# Minibinder variants against zebrafish ERCC-6-like

The target is the helicase ATP-binding domain of DNA excision repair protein ERCC-6-like from Danio rerio.

Target sequence: SLYRDGRKGGILADDMGLGKTIQVISFLSGMYDAELANHTLLVMPTSLIKNWVREFAKWTPGMRVKEFHGSSKTERNRNLERIQRKGGVIITTYQMLINNYEQLGSNGHREFKWDYVILDEAHKIKTSSTKTAKSAHAIPAKNRVLLTGTPVQNNLREMWALFDFACQG

Starting binder sequence: MSRIFKAIIKFIERIVFLPEFPKTPFTMYFYNEEEGEKISIAFYRDKKDNPTALILYYNPKTGEAYTVKIVNDKGKLKIDIKEEKR

Computed backbone of the complex, before any changes:
């Protein structure tokens, strides 16, 4: 850290977005333990993938977490099948969501319904928000969650618009 | 009060005690497809730097609405639940 060389304080190192991931992970862990959920699709910008993977491993090492992104179609398919069959979390990107929403919402030739579809930082992809919302909406879900790190009063109209496109209403 | 909303409140009680509670505000928006329940949870620190969660709940099918404020006041859990008429 820039201003705590050899001293305690640790504020910037501990506060840079880590609380948000912990809160979401703790929520999911609690829902899984209570048997209120078993399948979660978590969507984020590509730059956040490694951070979320690291945080799940740190805070809930017993939770089954697999990635659905990258160039290997075989690996993506295996990971998706495993999570759909055994439960857990699929971590993926907005690009993968847009390109693969039919696959993410199916198990072979049948519809697959997720307990949670969670969109992290959705407001930051405003220019493609309609395509993103349509793709997310096409994936069956019991619950939809939108995550934002912005102040509470701004972007509410944008969040509700994206929320409306993602919901079956 | 729905089962999912009660579960959310219980988990938020734990979250305000996490040692790495963030300094910047963060909001989760939930939508339950079957019941149409809408829930927002804003995490922030109050003026005394206490970890705080403000939960807004609305169920359009029943008309139920709640405001729940959960505060970790220097290690003491404080919960205030207010039923709204709309």

Every structure and binding outcome described here comes from computation, not from experimental measurement.

## 1. What does F30I/Y31L do to the starting design?

It gives a large predicted gain and becomes the reference, the design on which further changes are made. Both changes replace aromatic rings with smaller aliphatic side chains on the binder's first strand. Ile30 keeps target Phe27 and Val145 but gives up Tyr116. Leu31 keeps the backbone hydrogen bond to target Arg144 and contact with Phe163, but leaves Cys167.

Elsewhere, binder Ile15, Glu20 and Tyr44 gain contacts. The smaller side chains may let the whole binder settle better, though neither change can be credited alone.

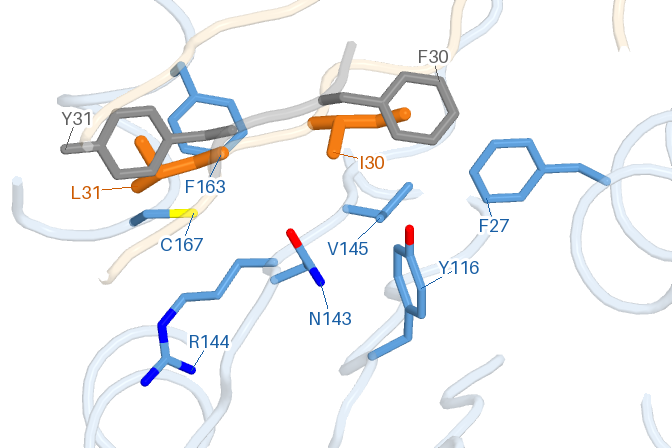
F30I/Y31L near target Phe27, Val145 and Phe163, with old side chains gray, new ones orange and target residues blue. Each close-up shows one of several predicted models, with close polar atoms joined by dashes; the text goes by what most predictions agree on, which may be fewer bonds.

## 2. How does M28L/K38F fare?

Predicted binding is greatly reduced, so the reference stays. On the first strand, binder Met28 touches target Phe27, Val145 and Leu147, whereas Leu28 reaches only Leu147. On the second strand, Phe38 trades lysine's marginal contacts with target Trp160 and Asp164 for Met159 and Phe163. Branched leucine may lack the reach needed at position 28, but the two changes are not separated.

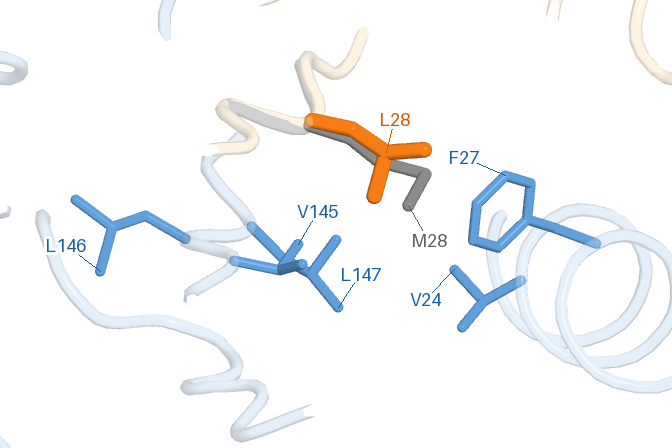
M28L beside target Phe27, Val145 and Leu147.

## 3. What follows from E20Y/M28W/F43N?

Predicted binding is about unchanged, and the mutant is set aside. Binder Trp28 keeps methionine's three partners, adds target Val24 and hydrogen-bonds to Gln23. Asn43 also bonds to target Gln23, while Tyr20 lies against target Ile22 instead of Trp59. The binder shifts, however, and its helix loses some contacts while making others, which may offset the additions.

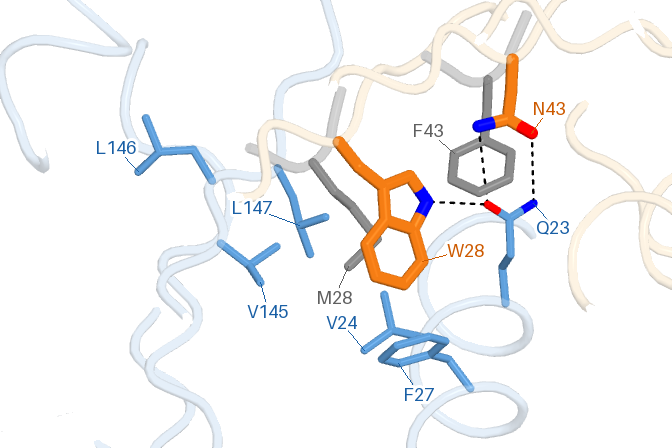
M28W/F43N with target Gln23, Val24, Phe27 and Leu147.

## 4. How does I15H/A42Y compare with the reference?

It is inferior by the score and is dropped. In the binder's helix, His15 retains target Gln23 and Ser26 but loses Phe27. Tyr42 touches target Val152, as alanine does. A polar ring may suit the surface near target Phe27 less well than isoleucine, although the added bulk of binder Tyr42 could also contribute.

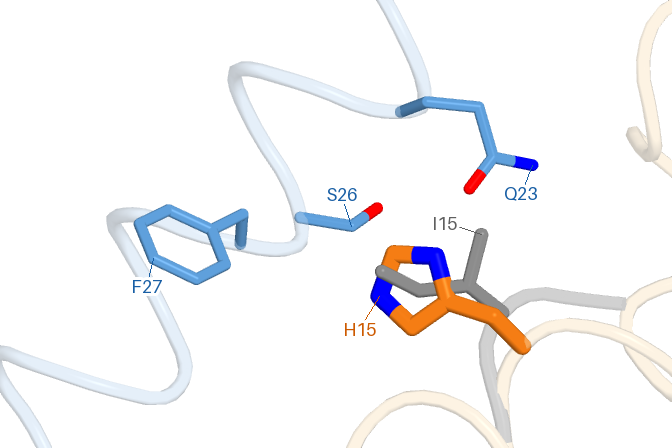
I15H beside target Gln23, Ser26 and Phe27.

## 5. What is the effect of P22D/E34D?

There is no clear predicted gain or loss, so neither loop change is kept. Binder Asp22 holds on to target Gly19 but loses proline's contact with Gln23. Asp34 forms a salt bridge with target Lys113, where glutamate only grazes Lys142. An exposed charge pair may add little because water competes for both partners.

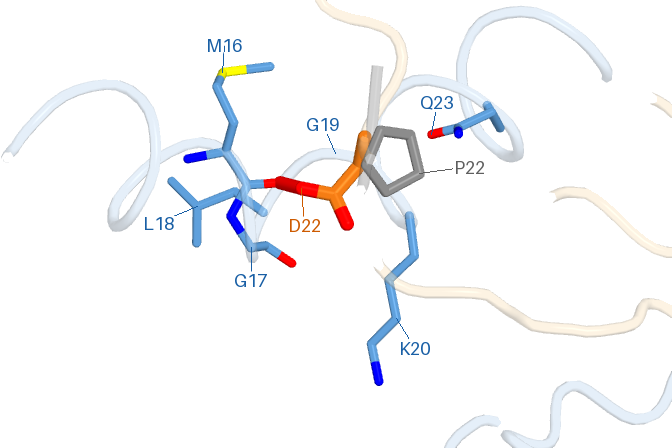
P22D near target Gly19 and Gln23.

## 6. What happens with I4Q/F11T/K38L?

Predicted binding is improved, and this mutant becomes the reference. Binder Leu38 rests against target Trp160 and Phe163, a plausible match for a nonpolar side chain, whereas lysine makes little contact.

In the helix, Gln4 and Thr11 both give up target Met31, with Thr11 keeping target Gly30 and adding Phe27. Binder Ile8 now covers target Met31, and binder Arg3 reaches target Leu36 and the backbone of Ala34. The benefit could come from the strand, the rearranged helix contacts or both.

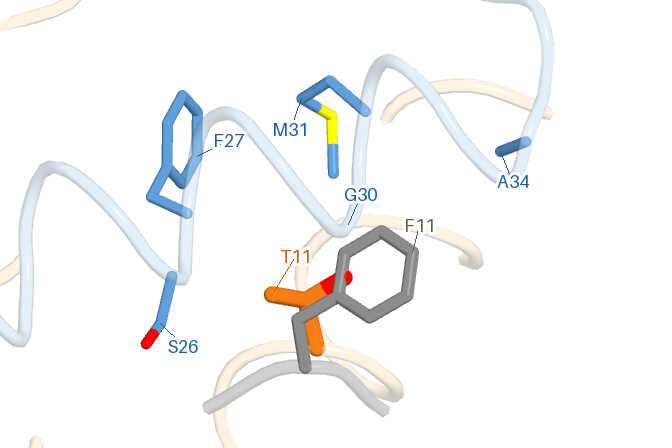
F11T beside target Phe27, Gly30 and Met31.

## 7. Where does T11I/F21W/Y58E rank?

It is about level with the reference by the score and is not adopted. Binder Ile11 adds target Met31, and Trp21 meets target Gln23 more fully. On the third strand, Glu58 exchanges packing against target Trp160 for a salt bridge with Arg157. Contacts lost by binder Ile8, Tyr29 and Asn32 may cancel these additions.

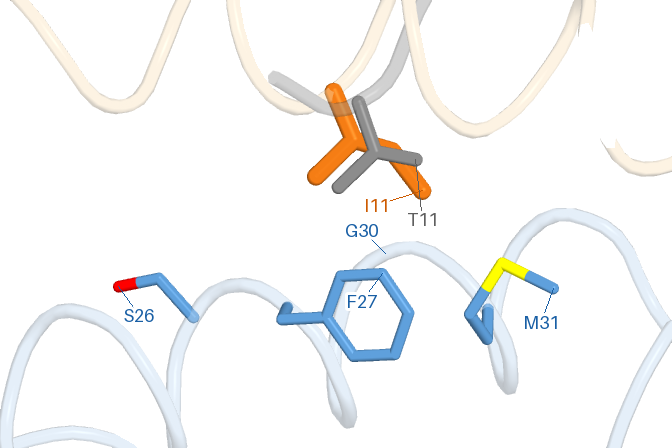
T11I with target Phe27, Gly30 and Met31.

## 8. What does L38I/Y58F do?

Predicted binding holds steady, and the reference stands. Binder Ile38 keeps target Phe163 but moves from Trp160 to Met159. Phe58, lacking tyrosine's hydroxyl, has no consistent partner. Both positions thus leave target Trp160 without a clear penalty, suggesting that those contacts are dispensable.

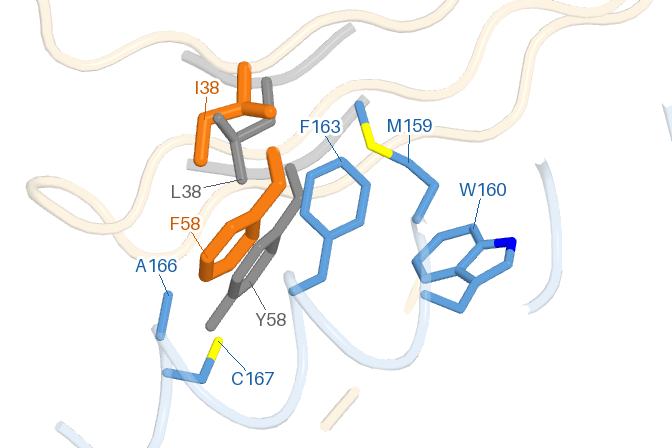
L38I/Y58F near target Met159, Trp160 and Phe163.

## 9. How does F21T/S40L perform?

The score is essentially the same, so the changes are not carried forward. Binder position 21 only brushes target Gln23 with either side chain. On the second strand, Leu40 keeps target Met159 and adds Phe163, but binder Tyr29 and Leu31 lose that same ring. Hydrophobic packing seems mostly to be redistributed.

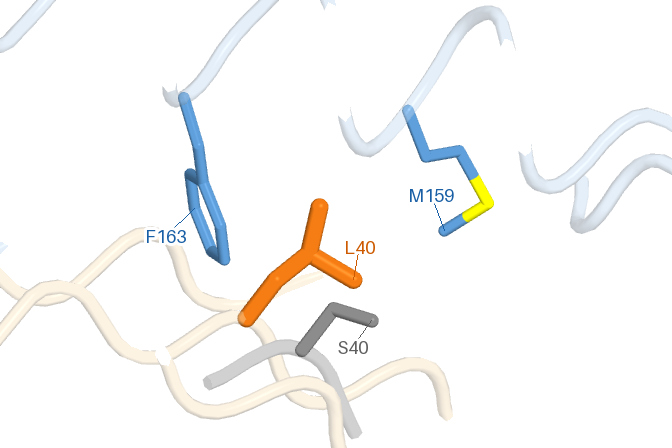
S40L beside target Met159 and Phe163.

## 10. What comes of P22V/L56K?

Predicted binding is largely unchanged, leaving the reference in place. Binder Val22 replaces proline's packing against target Gly19 and Gln23 with a backbone hydrogen bond to Gln23. On the third strand, Lys56 loosens leucine's contact with target Asn154. These may be small effects that balance.

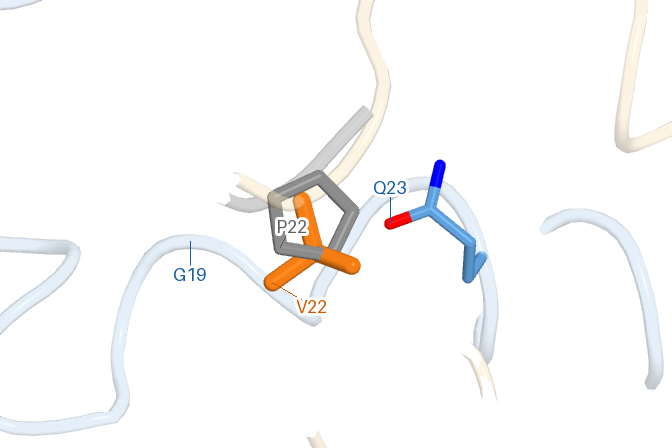
P22V with target Gly19 and Gln23.

## 11. How does E20W/L56S turn out?

It is neither superior nor inferior by the score and is set aside. Binder Trp20 keeps target Trp59 and removes a negative charge near target Glu55. Ser56 hardly reaches target Asn154, and binder Leu38 loses target Phe163. Any relief of charge repulsion may be small or offset.

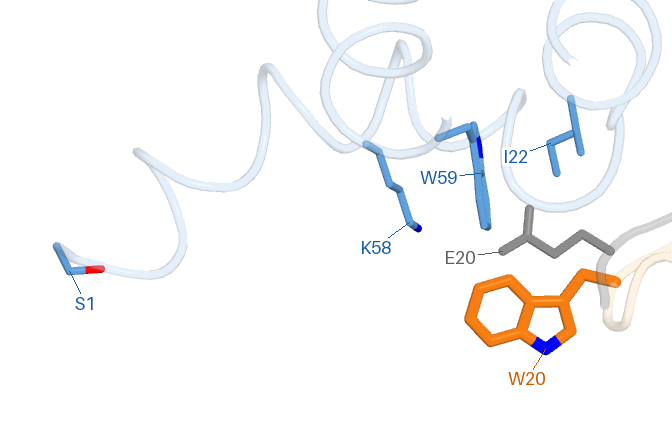
E20W near target Ile22, Lys58 and Trp59.

## 12. What results from R14M/S40N?

Predicted binding stays much the same, and neither change is kept. In the helix, binder Arg14 merely skims target Gly30 and Asp33, and Met14 has no lasting contact. Asn40 touches target Met159 as serine does. Together with the Leu40 mutant, this suggests that position 40 accepts both polar and nonpolar side chains.

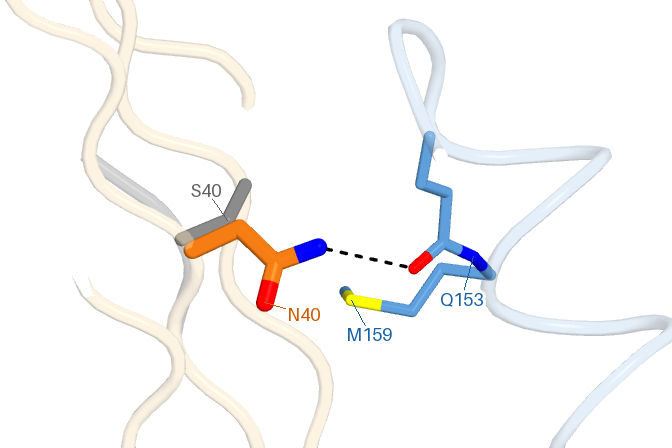
S40N beside target Gln153 and Met159.

## 13. Where does L31N/L38W/L56Q stand?

It roughly ties with the reference by the score and does not replace it. Binder Asn31 preserves the backbone bond to target Arg144 and contact with Phe163. Trp38 keeps both of leucine's aromatic partners, while Gln56 moves from target Asn154 to Leu156. Strand pairing uses backbone atoms, which may explain the tolerance for a polar side chain at position 31.

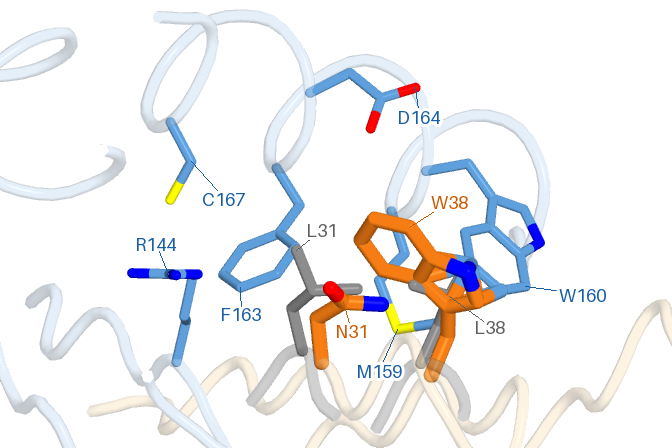
L31N/L38W with target Arg144, Trp160 and Phe163.

## 14. What is the outcome of E20G/P22V/T27V?

No clear predicted gain or loss appears, and the reference is retained. Binder Gly20 and Val22 make only faint contacts around target Gly19 and Gln23, and position 20 leaves target Trp59. Val27 keeps threonine's backbone bond to target Thr148. The loop contacts therefore seem to contribute little.

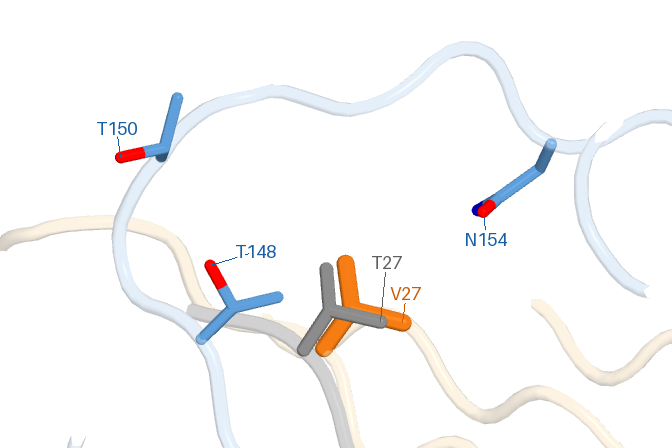
T27V near target Thr148, Thr150 and Asn154.

## 15. How does N32H/Y57N fare?

Predicted binding is effectively unchanged, so the mutant is not kept. Binder His32 loses asparagine's hydrogen bond to target Asn143, and Asn57 loses tyrosine's glancing contact with target Leu156. The reference's salt bridge between binder Glu34 and target Lys113 also disappears. None of these contacts appears essential.

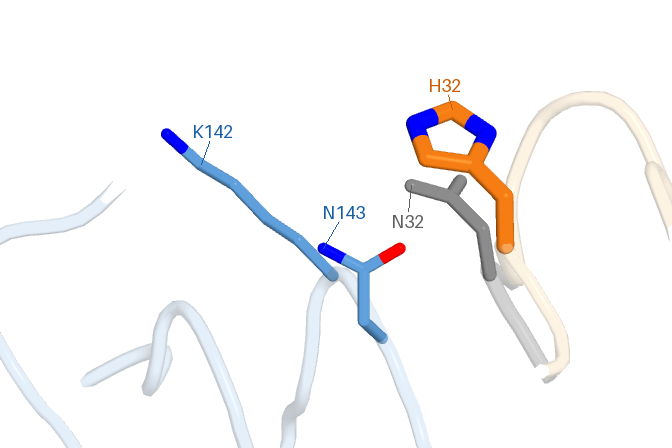
N32H beside target Lys142 and Asn143.

## The best design and what the predictions favor

Mutant 6 is the best overall. It carries I4Q/F11T/F30I/Y31L/K38L, with a large predicted gain over the start and a confidently modelled interface.

Final sequence: MSRQFKAIIKTIERIVFLPEFPKTPFTMYILNEEEGELISIAFYRDKKDNPTALILYYNPKTGEAYTVKIVNDKGKLKIDIKEEKR

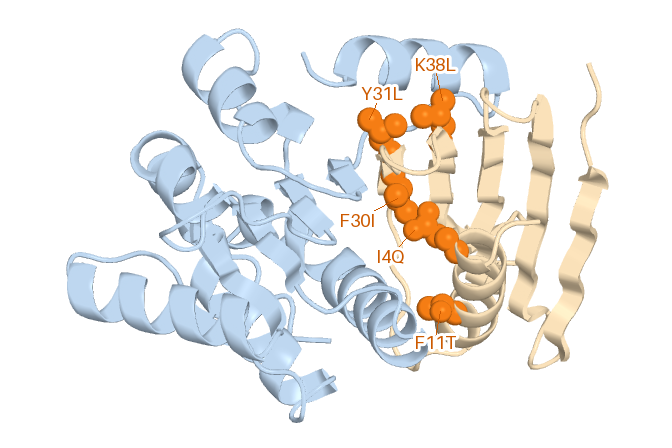
The final complex, with the target pale blue, the binder pale orange and side chains that differ from the start as orange spheres.

The predictions favor a binder strand paired with the target's own, through backbone bonds from binder positions 27, 29 and 31 to target Thr148, Leu146 and Arg144. Along it, they favor a long hydrophobic side chain at 28 and the aliphatic pair Ile30 and Leu31. Binder Phe26 and Tyr29 supply broad aromatic contacts, though neither is varied.

Around this strand, the favored design covers target Phe27 with binder Ile8, Thr11 and Ile15, and places a nonpolar side chain at 38 against target Phe163. Binder positions 20 to 22, 40 and 56 tolerate varied chemistry, and new salt bridges bring no clear predicted benefit in the mutants tried.

The combinations to avoid are M28L/K38F and I15H/A42Y. Both remove a contact with target Phe27, which suggests keeping hydrophobic side chains at binder positions 15 and 28 that can reach its ring.